# Nanobody substitutions against a bacterial glyoxalase

The target is a bacterial glyoxalase.

Target sequence: MIKKVAFFSHRSKDVEQDKRFYGELLGLKLAMNHEDKWIEFDTPEGKTIAIETFSPEGTPPTLALETDDIEAEVARLKSEGVEFRGEIMDNKVCKMAFAIDPSGNTVMLHQIEPARLAQMEAAKEAQS

Starting nanobody, numbered sequentially: QVQLVESGGGLVQPGGSLRLSCAASRSISGIFTVGWYRQAPGKERESVASHLFGGFTYYADSVKGRFTISRDNAKNTVYLQMNSLKPEDTAVYYCTTFDFSDFEESWGQGTQVTVSS

A model of the two together, with the target as the first chain:
Amino acid sequence: MIKKVAFFSHRSKDVEQDKRFYGELLGLKLAMNHEDKWIEFDTPEGKTIAIETFSPEGTPPTLALETDDIEAEVARLKSEGVEFRGEIMDNKVCKMAFAIDPSGNTVMLHQIEPARLAQMEAAKEAQS
Amino acid sequence: QVQLVESGGGLVQPGGSLRLSCAASRSISGIFTVGWYRQAPGKERESVASHLFGGFTYYADSVKGRFTISRDNAKNTVYLQMNSLKPEDTAVYYCTTFDFSDFEESWGQGTQVTVSS
Repeated sequence: MIKKVAFFSHRSKDVEQDKRFYGELLGLKLAMNHEDKWIEFDTPEGKTIAIETFSPEGTPPTLALETDDIEAEVARLKSEGVEFRGEIMDNKVCKMAFAIDPSGNTVMLHQIEPARLAQMEAAKEAQS
Repeated sequence: QVQLVESGGGLVQPGGSLRLSCAASRSISGIFTVGWYRQAPGKERESVASHLFGGFTYYADSVKGRFTISRDNAKNTVYLQMNSLKPEDTAVYYCTTFDFSDFEESWGQGTQVTVSS
């Protein structure tokens, strides 16, 4: 089942300028910075905007939707005729699958691994 | 970290073709991005082609229609087919990977491509 928007991400070509844009000019709260490779900003409502520096030029913005069972959701969507690009990627931090919507846009299905979620909860408690 | 070894570079005449190979030391099934960069003498490195997990490909405008990136997951190998080569393509070509699980980039040592008559 789709649970929520996991994040929106944009490729950054100049990480210092984009940190200033999102953090200072737009005033979003810096929530996480992993070595300037993946940086999360939160809206006041708790939505995550990420910028990243590891995707190649031309990578479009990514909409990621969180699911509680990515294998079941991918199987169900495939049975309904939804096109997927590639198989489910499991990288120990999360699982990802790339669906194609009827307009040809890529939508990421995302499932965070329990260990990553526990780490994020611990970091949040340390800030309280 | 993945070890990457490029091969297939060399000297070729304008209009010729080369196929670069990049062998990875381990499975690339968990690798989000594989790609090729190049660096000409006195210039900055530039992205040439990239293959994202999920099958998306991106090409620099200067190589569109002439270069094709592909990969063979069974062999843990990434390819760059270079056609209609021009003197401007002369550079050291580097294979790269990005592993999203630990945010690690890996780079090969590079292979020289020289396009000259």

Every structure and effect described here is a computed prediction, and none rests on a binding measurement.

## Step 1: p.Gly54Asn

What does p.Gly54Asn do in CDR2? Predicted affinity is essentially unchanged. Glycine only grazes the target's Arg85 and Phe98, whereas asparagine packs against target Phe98 and Thr106. The extra contact brings no net gain, so the starting design remains the template, the best design so far.

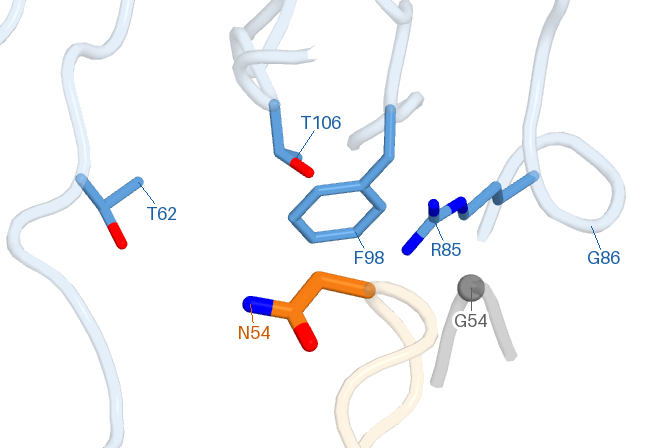
p.Gly54Asn near target Arg85, Phe98 and Thr106, with the old side chain gray, the new one orange and target residues blue. The close-ups each come from a single predicted structure, whose polar contacts are dashed; the text follows the consensus of the predictions, so the two can differ.

## Step 2: p.Gly30Asn/p.Leu52Phe

How does p.Gly30Asn/p.Leu52Phe fare? The modelled interface improves. In CDR1, Asn30 packs on target Met89, which glycine only brushed. In CDR2, Phe52 keeps leucine's contact with target Pro56 and also reaches target Phe98, plausibly because a larger ring suits this nonpolar patch. Nearby, binder Thr33 gains a hydrogen bond to the backbone of target Phe54, although some packing is lost elsewhere. The pair shares the credit and enters the template.

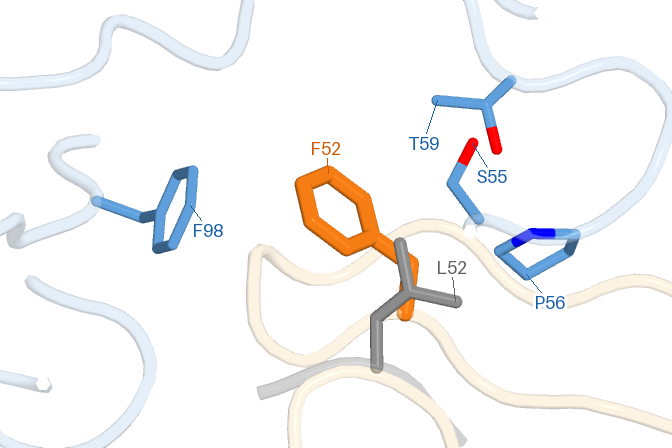
p.Leu52Phe beside target Pro56, Thr59 and Phe98.

## Step 3: p.Ser29Asp/p.Phe103Ala

What follows from p.Ser29Asp/p.Phe103Ala? The predicted effect is strongly negative, and no reliable binding pose emerges. Ser29 in CDR1 has no steady contact, but Phe103 in CDR3 lies against the target's His34, Lys37, Trp38 and Phe54. Losing that ring is the likelier cause, though the new charge may contribute. The template stays.

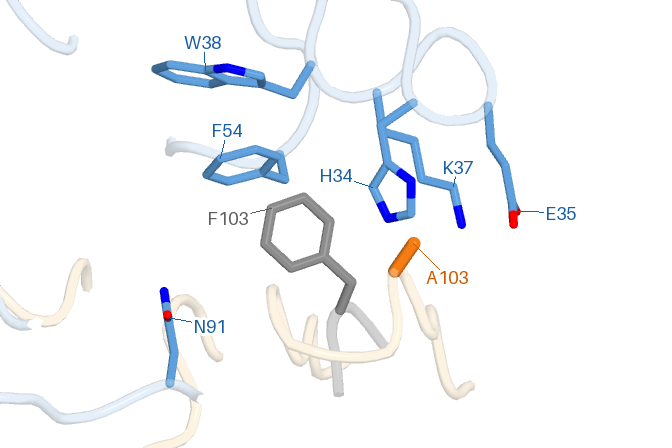
p.Phe103Ala among target His34, Lys37, Trp38 and Phe54.

## Step 4: p.Gly55Arg/p.Tyr58Leu

How does CDR2 respond to p.Gly55Arg/p.Tyr58Leu? The pair is predicted to destabilize the complex severely and is dropped. In the template, Gly55 skims target Arg85, while Tyr58 lightly touches target Pro56 and Glu57. The variant cannot be placed with confidence, so crowding or repulsion between the arginines is only a guess.

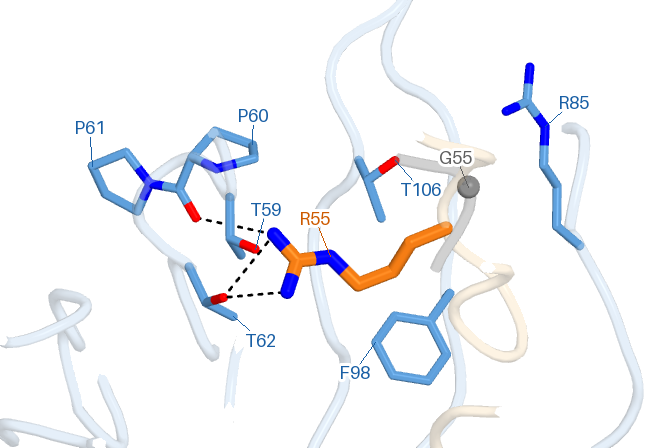
p.Gly55Arg near target Arg85, Phe98 and Thr106.

## Step 5: p.Phe53Asp/p.Gly54Ser

What about p.Phe53Asp/p.Gly54Ser, also in CDR2? Predicted affinity is far lower, with no dependable pose. The template's Phe53 rests on target Gly86 and Met89, and its Gly54 sits close to the target's Phe98, Ile100 and Thr106. A charge beside nonpolar surface could be costly, as could a side chain replacing glycine. Neither substitution is kept.

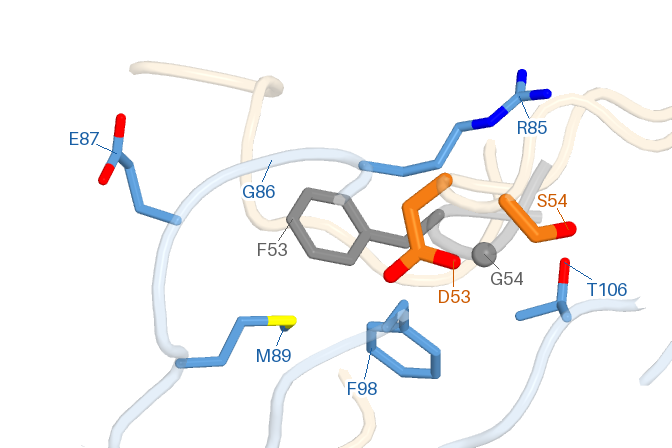
p.Phe53Asp/p.Gly54Ser near target Gly86, Met89, Phe98 and Thr106.

## Step 6: p.Phe53Asn

And what does p.Phe53Asn do alone? The predicted effect is positive, and Asn53 joins the template. It retains the packing on target Met89 and gives up that on target Gly86. These contacts do not explain the gain, but they suggest that an aromatic ring is dispensable here. Perhaps a smaller, neutral residue lets CDR2 settle more comfortably.

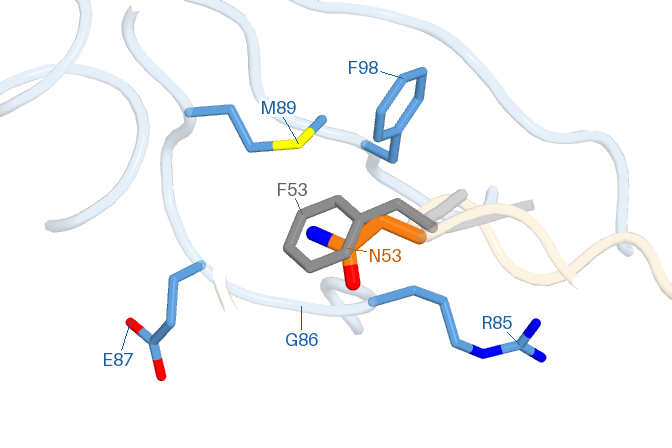
p.Phe53Asn beside target Gly86, Met89 and Phe98.

## Step 7: p.Gly54Asn

How does p.Gly54Asn behave on this template? The modelled interface deteriorates sharply, so glycine stays. Gly54 now forms a backbone hydrogen bond to target Thr106. Asn54 loses it and packs on target Phe98, while binder Phe32 loses contact with target Ser55 and Phe98. The same substitution was neutral in step 1, when that bond was absent, so its cost seems to depend on how the loop is seated.

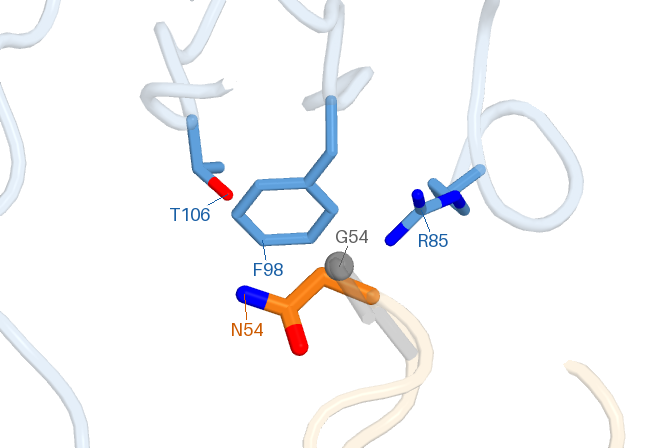
p.Gly54Asn beside target Arg85, Phe98 and Thr106.

## Step 8: p.Tyr58Phe/p.Phe98Trp

What comes of the aromatic exchanges p.Tyr58Phe/p.Phe98Trp? Predicted affinity is lower, and the template is retained. Binder residue 58 still packs on target Glu57, and binder residue 98, in CDR3, still packs on target Lys37 and Phe54. With the partners unchanged, the contacts cannot tell us whether the missing hydroxyl or the larger ring matters.

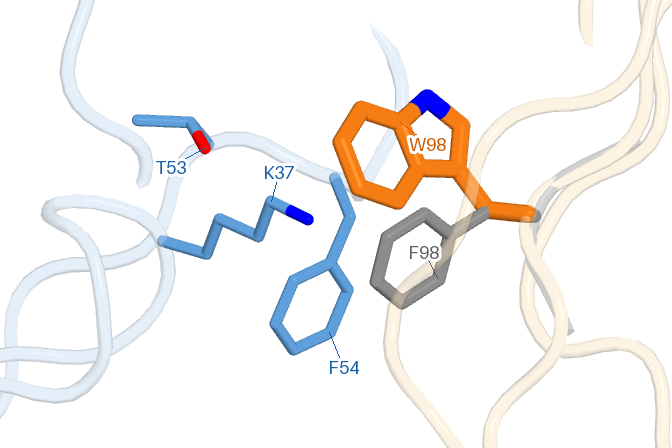
p.Phe98Trp in the binder beside target Lys37, Thr53 and Phe54.

## Step 9: p.Ser29Tyr/p.Ser50Tyr

What happens with p.Ser29Tyr/p.Ser50Tyr? The predicted effect is heavily negative, leaving no trustworthy pose, and both serines stay. Ser29 only grazes target Glu87, whereas Ser50 in CDR2 packs directly on target Pro56. A tyrosine may be too large for the latter spot, but the pair does not separate the two effects.

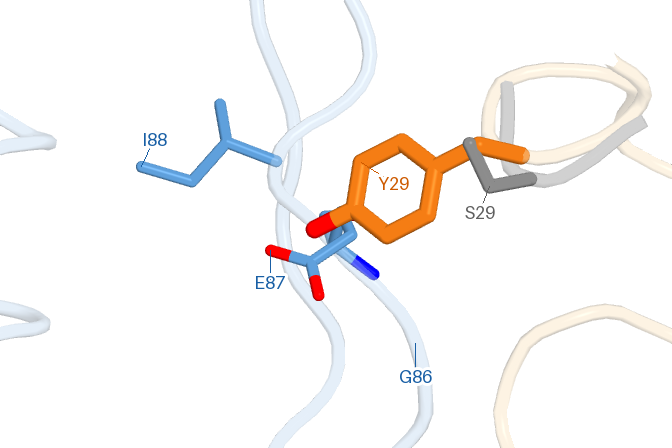
p.Ser29Tyr near target Gly86, Glu87 and Ile88, with the variant laid onto the earlier design's pose.

## Step 10: p.Asn53Tyr/p.Gly54Asn

Where does p.Asn53Tyr/p.Gly54Asn lead? It is predicted to destabilize the complex greatly and is set aside. The template's Asn53 packs on target Met89 and its Gly54 bonds to target Thr106, but the variant has no convincing pose. Because Asn54 alone is very costly on this template, little can be concluded about the tyrosine.

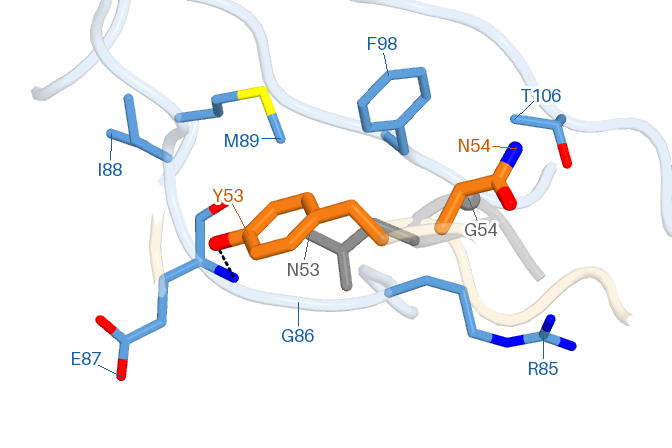
p.Asn53Tyr/p.Gly54Asn near target Arg85, Met89, Phe98 and Thr106.

## Step 11: p.Thr33Val/p.Phe56Tyr

What is the effect of p.Thr33Val/p.Phe56Tyr? The modelled interface deteriorates, so neither is adopted. In CDR1, Val33 packs on target Phe54 and Pro56 but lacks the hydroxyl for threonine's hydrogen bond to the target backbone. In CDR2, Tyr56 keeps phenylalanine's contacts with the target's Pro56 and Gly58 to Pro60, and adds a hydrogen bond to that Gly58's backbone. The lost bond may matter more than the new one, though packing also shifts elsewhere.

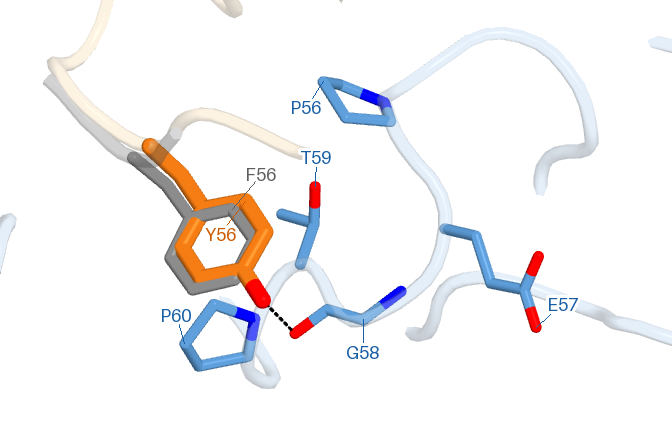
p.Phe56Tyr against target Pro56, Gly58, Thr59 and Pro60.

## Step 12: p.Gly54Asn/p.Phe56Trp

How does p.Gly54Asn/p.Phe56Trp compare? Predicted affinity is much lower, and the template stands. Without a credible pose, neither Gly54's bond to target Thr106 nor the ring packing along the target's Pro56 loop can be followed into the variant. Asn54 could account for the drop by itself, leaving tryptophan's effect unresolved.

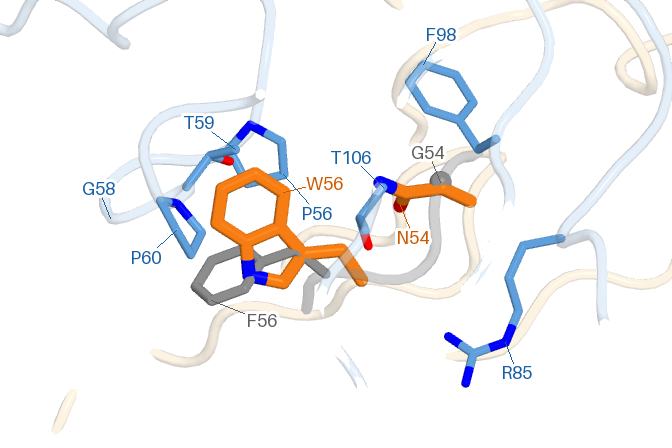
p.Gly54Asn/p.Phe56Trp near target Pro56, Pro60, Phe98 and Thr106, with the variant laid onto the earlier design's pose.

## Step 13: p.Phe32Trp/p.Ser101Ala

What does p.Phe32Trp/p.Ser101Ala change? The pair is predicted to stabilize the complex and becomes part of the template. In CDR1, Trp32 keeps phenylalanine's packing on target Phe54, Met89, Met96 and Phe98, extends to target Met108, and hydrogen bonds to target Ser55. An indole suits such a site, offering a broad nonpolar face and an NH donor. Residue 101 in CDR3 only brushes target Asp90 and Asn91 either way, so tryptophan is the likelier contributor, though it is not tested alone.

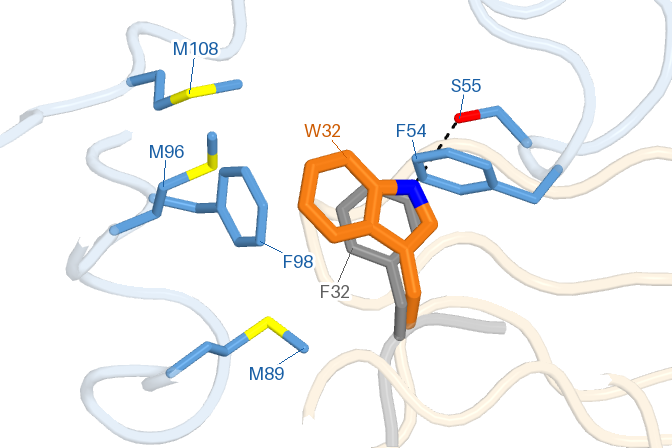
p.Phe32Trp among target Phe54, Ser55, Met89, Met96, Phe98 and Met108.

## Step 14: p.Gly55Thr/p.Phe98Leu

How does p.Gly55Thr/p.Phe98Leu turn out? The modelled interface deteriorates markedly, and the pair is discarded. Thr55 packs on target Arg85, Phe98 and Thr106, far more than glycine does. However, binder Gly54 trades its bond to target Thr106 for one to target Arg85, and Trp32 loses target Met108. The binder's Leu98 keeps target Phe54 but no longer reaches target Lys37. The added packing may come at the price of displacing well-seated neighbors.

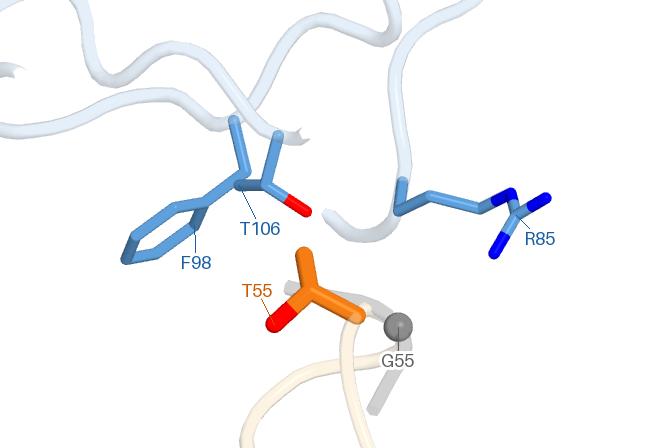
p.Gly55Thr beside target Arg85, Phe98 and Thr106.

## Step 15: p.Trp32Phe/p.Thr33Val

What does p.Trp32Phe/p.Thr33Val do to CDR1? Predicted affinity falls steeply, so the template is kept. Phe32 loses the hydrogen bond to target Ser55 and the reach to target Met108. Val33 still packs on target Pro56 but cannot bond to the backbone of target Phe54. The losses agree with steps 11 and 13, although their shares cannot be separated.

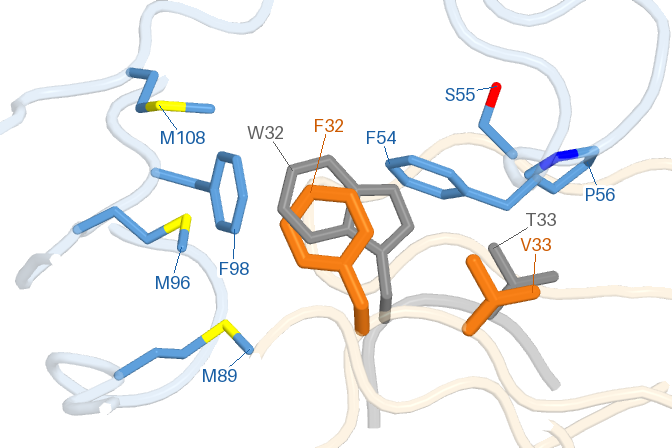
p.Trp32Phe/p.Thr33Val near target Phe54, Ser55, Pro56 and Met108.

## What this target wants

The best design is the template from step 13, carrying p.Gly30Asn/p.Phe32Trp/p.Leu52Phe/p.Phe53Asn/p.Ser101Ala. Its predicted affinity is far higher than the starting design's, and its interface is modelled with confidence.

Final sequence: QVQLVESGGGLVQPGGSLRLSCAASRSISNIWTVGWYRQAPGKERESVASHFNGGFTYYADSVKGRFTISRDNAKNTVYLQMNSLKPEDTAVYYCTTFDFADFEESWGQGTQVTVSS

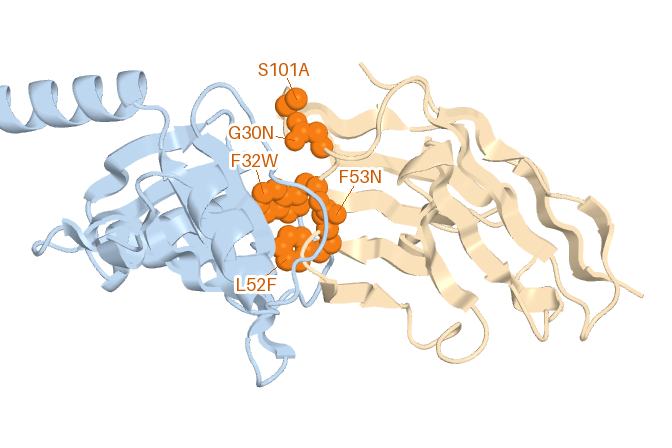
The final complex, with the target pale blue, the binder pale orange and side chains that differ from the start as orange spheres.

The predictions favor aromatic packing supported by well-placed hydrogen bonds. In CDR1, that means Trp32 in the target's methionine and phenylalanine patch, with Thr33 and Asn30 bonding to the backbone of target Phe54 and Asp90, respectively.

In CDR2, they favor phenylalanines at 52 and 56 and a small Ser50 around target Pro56, a modest, neutral Asn53, and glycines at 54 and 55, which appear to preserve the backbone bond to target Thr106. In CDR3, the binder's Phe98 and Phe103 cover target Lys37 and Phe54, while its Phe100, never varied, lies on target Met89 and Met96.

The changes to avoid are side chains at binder position 54 once its backbone bond has formed and, on evidence from paired substitutions only, replacing Gly55, removing Thr33's hydroxyl, enlarging Ser50 or shrinking the rings at 32, 98 and 103.